# Nanobody variants against an RsmD-family RNA methyltransferase

Target, from Clostridioides difficile: MKVLFLNLDFKTAIDKLKLQNSKFDIIFMDPPYYKNMFIEAIEKIDNSNLLNEDGIIVVEHDTNDLFPDKICKLEKTRDKKYGNTTLTFYKMEA

Starting nanobody, numbered sequentially: EVQLVESGGGVVQPGGSLRLSCVASRIIFRFSLIAWYRQTPGNQRDWLATILRSGSSEYADSVKGRFTVSRDNAKNTVYLQMNSLRPEDTALYYCRDEIFDYWGQGTLVTVSS

All structures and binding changes here are computed predictions, unconfirmed by experiment.

## CDR2 and CDR3

Q: For predicted binding, is the variant with S to R at position 54 and I to W at position 99 an upgrade or a downgrade?

A: A downgrade. In CDR2, R54 trades a hydrogen bond to target E60 for a salt bridge with target D30 and a backbone contact. In CDR3, bulky W99 gains target I26 but loses F89. The starting nanobody remains the parent, the best design so far, until a variant beats it.

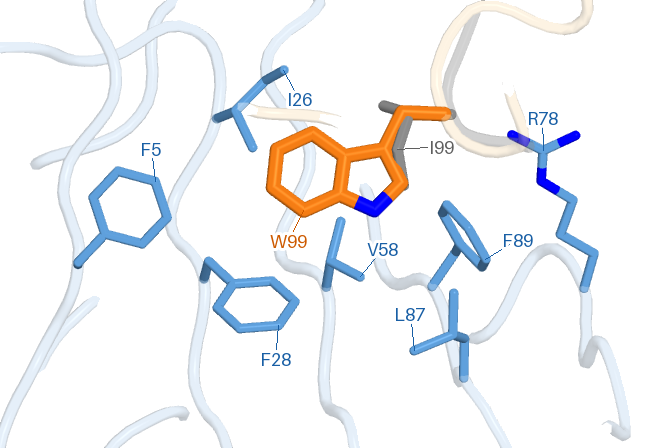
I to W at position 99, with the old side chain gray, the new orange, and target residues including I26 and F89 blue. These views use one predicted model apiece and draw its polar contacts as dashes; only those that persist from model to model count as bonds in the text.

Q: In the model, do E to I at position 98 and F to Y at position 100 tighten or loosen the complex?

A: They loosen it greatly, leaving no reliable pose. Isoleucine cannot reproduce E98's hydrogen bond to target Y82, and tyrosine brings a hydroxyl toward nonpolar target M1 and I26. Either could be responsible.

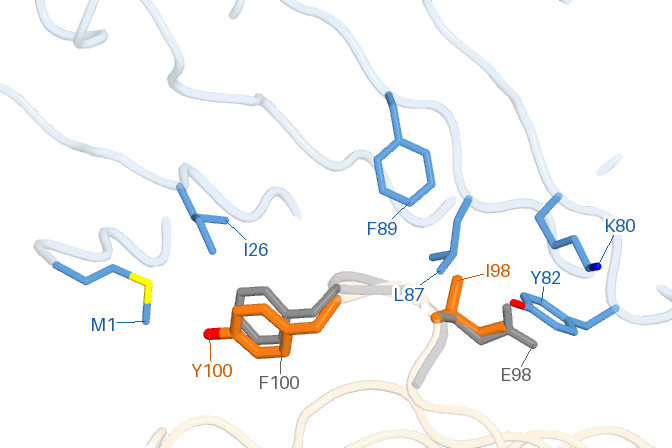
E to I at position 98 and F to Y at position 100, overlaid on the parent's pose near target M1, I26 and Y82.

Q: What happens to predicted binding with R to L at position 53 and I to V at position 99?

A: It likely stays put. L53 rests on target F5 and F28 as arginine did, and its backbone bonds to target E60. Smaller V99 keeps target F28 but loses V58 and F89. Gains and losses may cancel.

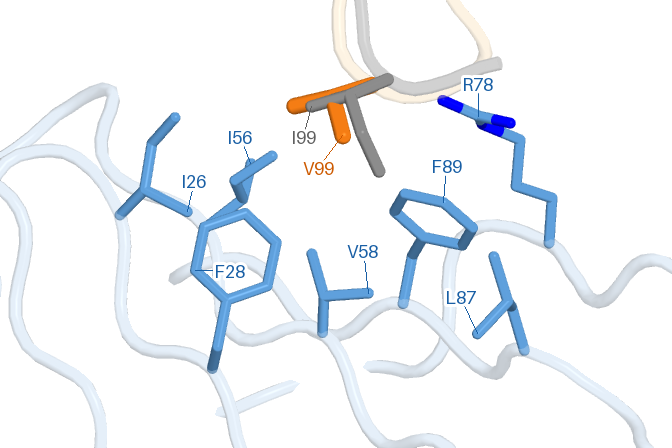
I to V at position 99, near target F28, V58 and F89.

Q: Is modelled binding improved by R to Y at position 96 with I to V at position 99?

A: It appears not; binding worsens, and the pose is uncertain. R96 sits near the like charges of target R78 and K80, so removing it might seem helpful. V99 was tolerated in another pairing, which casts suspicion on Y96 without isolating it.

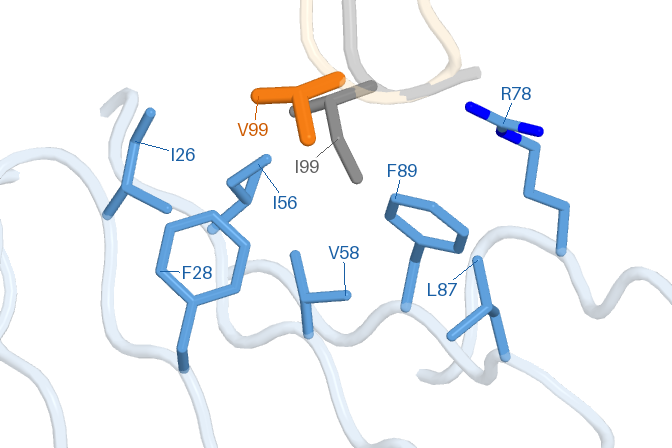
I to V at position 99, near target F28, V58 and R78.

Q: Does S to T at position 54 retain, exceed or fall short of the parent's predicted binding?

A: It falls short. Serine's hydrogen bond to target E60 disappears, and threonine only grazes target D30. The extra methyl group may fit this polar spot poorly.

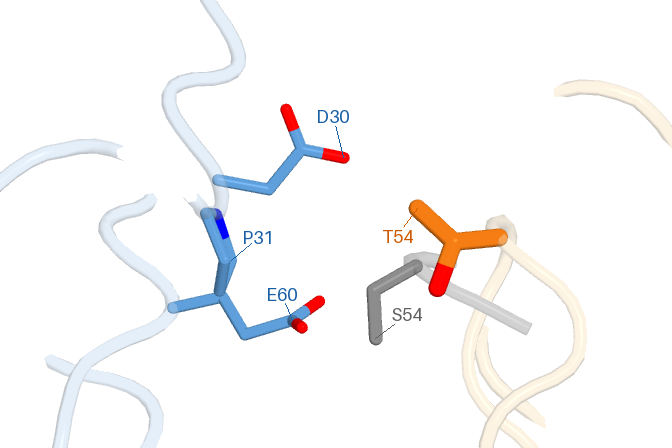
S to T at position 54, near target D30 and E60.

## CDR1 and the other loops

Q: Is F to Y at position 31 with E to D at position 58 a predicted upgrade or downgrade?

A: A large downgrade, without a dependable pose. F31 in CDR1 lies on nonpolar target M1, V3 and F5, where a hydroxyl may be unwelcome. Shorter aspartate may also miss E58's hydrogen bond to target T85.

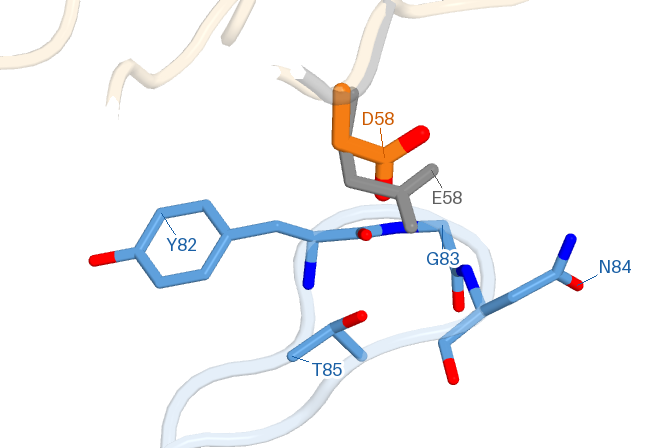
E to D at position 58, overlaid on the parent's pose near target Y82 and T85.

Q: Do F to S at position 31 and E to D at position 58 tighten or loosen the modelled complex?

A: They loosen it sharply, again with no trustworthy pose. Serine offers little to cover the nonpolar patch, but both variants carry D58, so position 31 cannot be blamed alone.

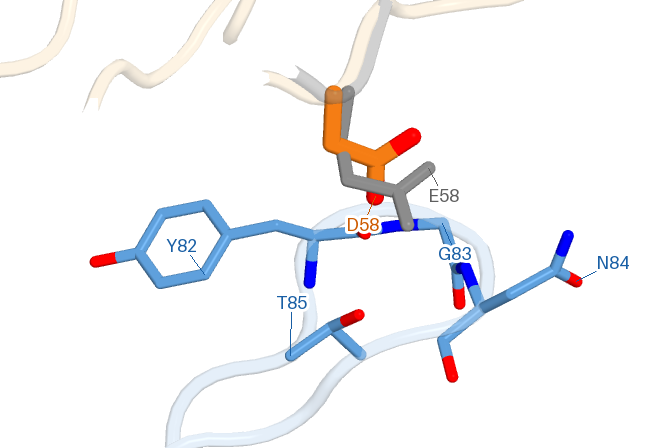
E to D at position 58, overlaid on the parent's pose near target N84 and T85.

Q: What happens to predicted binding with L to N at position 33 and I to L at position 99?

A: It likely drops steeply, and the pose is unresolved. Polar asparagine replaces a leucine lying against target L87, while L99 reshapes the side chain facing target F28, V58 and F89. Both could disturb hydrophobic packing.

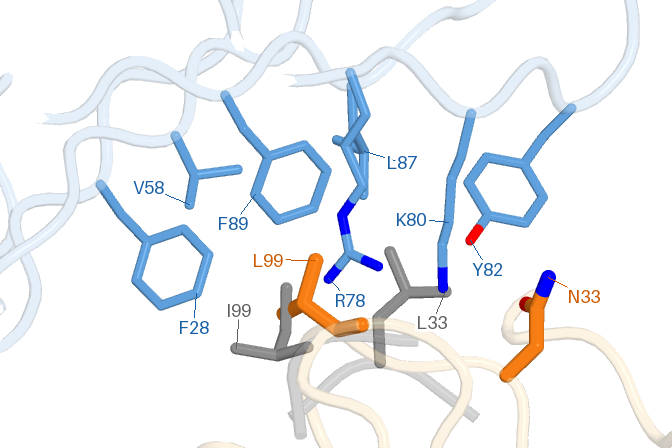
L to N at position 33 and I to L at position 99, near target F28, L87 and F89.

Q: Is modelled binding improved by F to I at position 31 with E to D at position 98?

A: It appears so, and this variant becomes the parent. I31 keeps target M1, V3 and F5 and adds F28. D98 preserves the hydrogen bonds to target R78 and Y82. Binder D101 gains a salt bridge with target R78, though I99 loses target V58. The replacements share the credit.

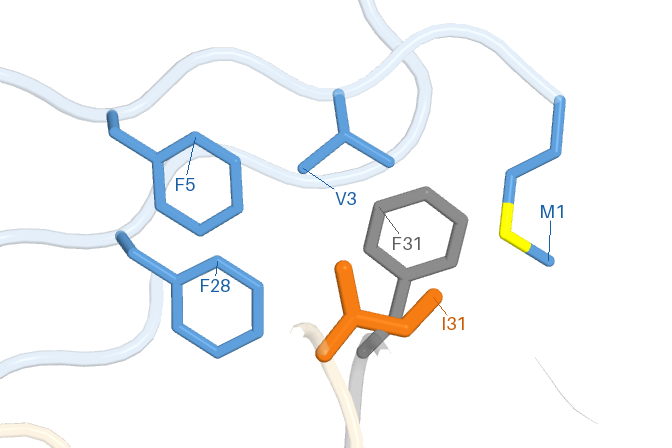
F to I at position 31, near target M1, V3, F5 and F28.

Q: Does S to T at both positions 54 and 57 retain, exceed or fall short of the parent's predicted binding?

A: It falls far short. This time T54 keeps the hydrogen bond to target E60, so losing that bond cannot explain both threonine results. Position 57 makes no lasting contact either way, but neighboring E58 loses its packing on target N84 and T85, perhaps reflecting a shifted loop.

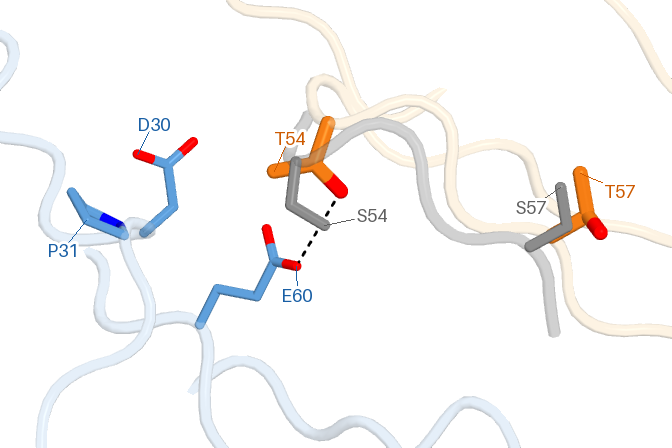
S to T at positions 54 and 57, with target D30, P31 and E60.

Q: Is L to P at position 33 a predicted upgrade or downgrade?

A: An upgrade, and the new parent. Proline touches target Y82 and L87 just as leucine did. Salt bridges form from binder R53 to target E60 and from binder D98 to target K80, while framework Y37 and W47 lose contacts. Proline's rigid backbone may reposition the loops favorably.

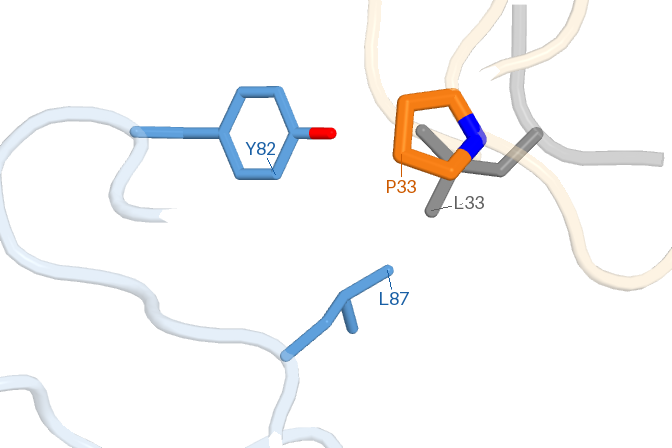
L to P at position 33, near target Y82 and L87.

## Around target K80, Y82 and L87

Q: Do L to A at position 52 and D to E at position 98 tighten or loosen the modelled complex?

A: They loosen it greatly, and no convincing pose emerges. Alanine removes most of a side chain resting on target Y82 and T85, while glutamate lengthens the acid paired with target K80.

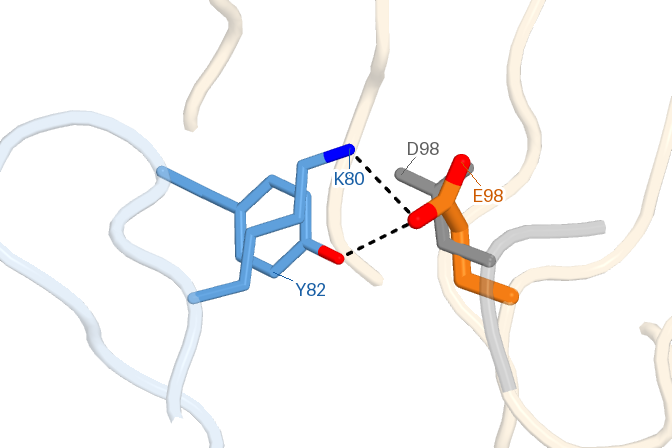
D to E at position 98, near target K80 and Y82.

Q: What happens to predicted binding with I to Y at position 99?

A: It likely plummets. Tyrosine keeps target F89 but loses L87, and the backbone hydrogen bonds from binder positions 98 and 99 to target R78 both vanish. The ring seems too bulky to let CDR3 lie against that strand.

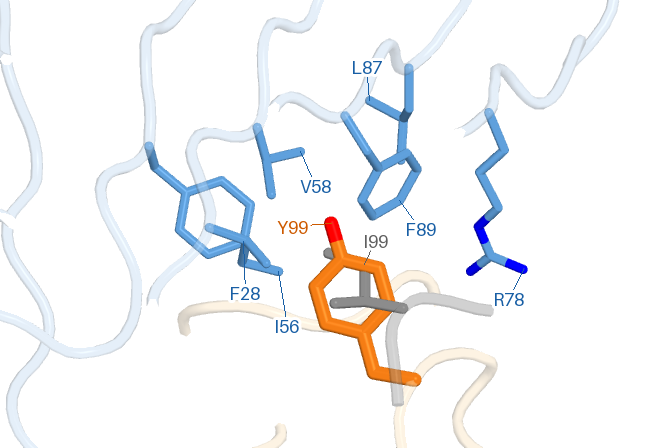
I to Y at position 99, near target R78, L87 and F89.

Q: Is modelled binding improved by P to R at position 33 with R to H at position 53?

A: It appears not; binding worsens severely, with no credible pose. Arginine brings charge toward target L87, and histidine is unlikely to sustain R53's salt bridges with target D30 and E60.

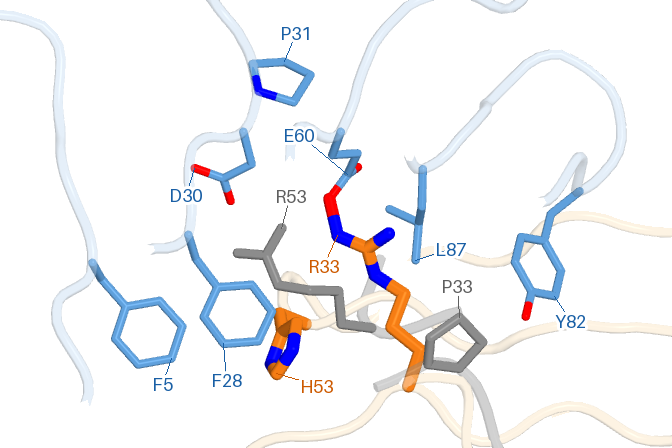
P to R at position 33 and R to H at position 53, near target D30, E60 and L87.

Q: Does D to E at position 98 alone retain, exceed or fall short of the parent's predicted binding?

A: It falls short. Glutamate still pairs with target K80 and bonds to target Y82, but its backbone hydrogen bond moves from target R78 to K80. With charge unchanged, the shorter acid appears to fit better.

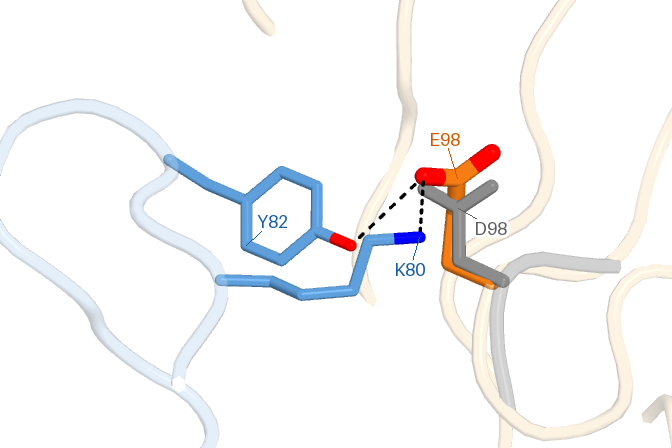
D to E at position 98, beside target K80 and Y82.

## Around target M1 and I26

Q: Is S to T at position 57 with F to L at position 100 a predicted upgrade or downgrade?

A: An upgrade, which becomes the parent. L100 covers target M1 and I26 as phenylalanine did, and position 57 still has no stable partner. The contacts do not explain the gain.

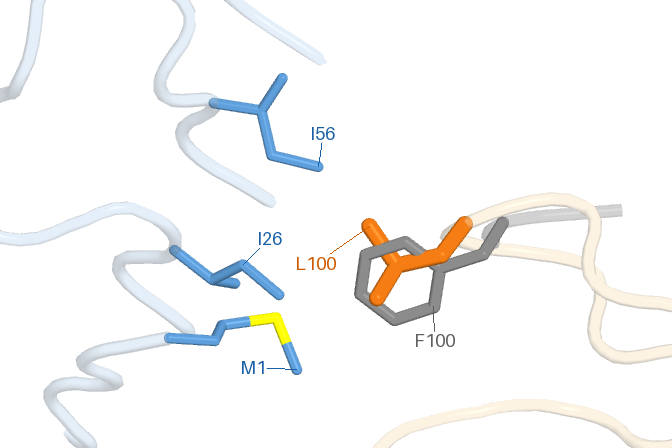
F to L at position 100, near target M1 and I26.

Q: Do R to N at position 30 and L to T at position 100 tighten or loosen the modelled complex?

A: Neither; predicted binding is about unchanged. N30 only brushes target F5, and T100 scarcely reaches target M1 and I26. New packing by binder I28 on target M1 and binder R53 on target F5 may compensate.

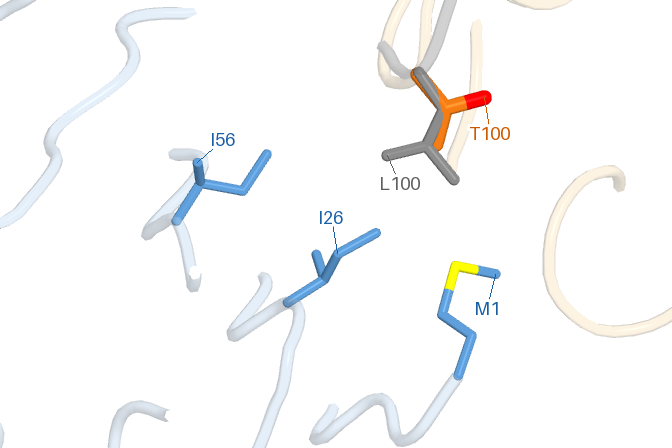
L to T at position 100, near target M1 and I26.

Q: What happens to predicted binding with R to L at position 53 and L to Y at position 100?

A: It likely falls sharply. L53 keeps target F28 but forfeits the salt bridges with target D30 and E60, while Y100 loses target I26. Leucine was tolerated at 53 before those bridges existed, so either replacement may matter here.

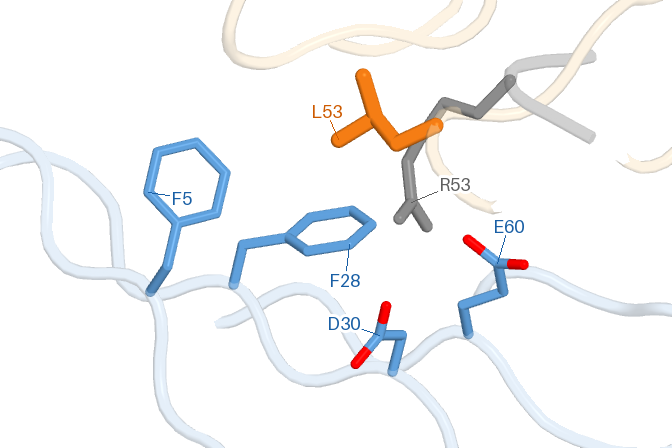
R to L at position 53, near target F28, D30 and E60.

## The whole interface

The best design carries I31, P33, T57, D98 and L100, and is predicted to bind far better than the start.

Final sequence: EVQLVESGGGVVQPGGSLRLSCVASRIIFRISPIAWYRQTPGNQRDWLATILRSGSTEYADSVKGRFTVSRDNAKNTVYLQMNSLRPEDTALYYCRDDILDYWGQGTLVTVSS

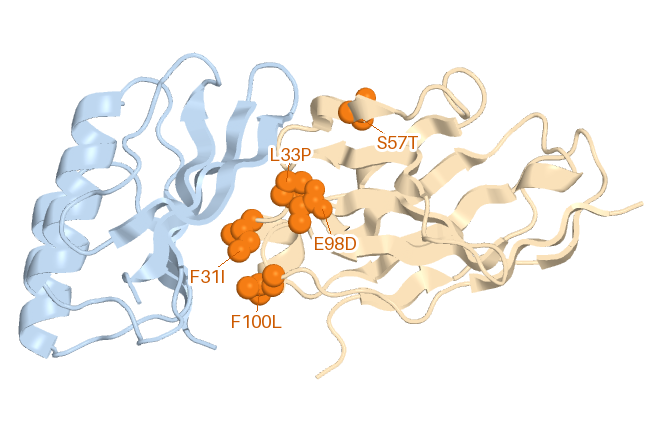
The final complex, with the target pale blue, the binder pale orange and the changed side chains as orange spheres.

The predictions favor aliphatic side chains on this target's hydrophobic surface: binder I31 on target F5, I26 and F28, binder I99 on target V58, L87 and F89, and binder L100 on target M1 and I26. Binder P33 and L52 rest against target Y82. Complementary charges complete the interface, with binder R53 meeting target D30 and E60, the short acid D98 meeting target K80, and binder D101 meeting target R78.

The models favor preserving CDR3's backbone bonds to target R78 and avoiding large aromatics at position 99, threonine at 54 and, in the later designs, glutamate at 98. Tyrosine at 100, aspartate at 58 and polar residues at 33 also look unfavorable, although each appears only alongside another replacement.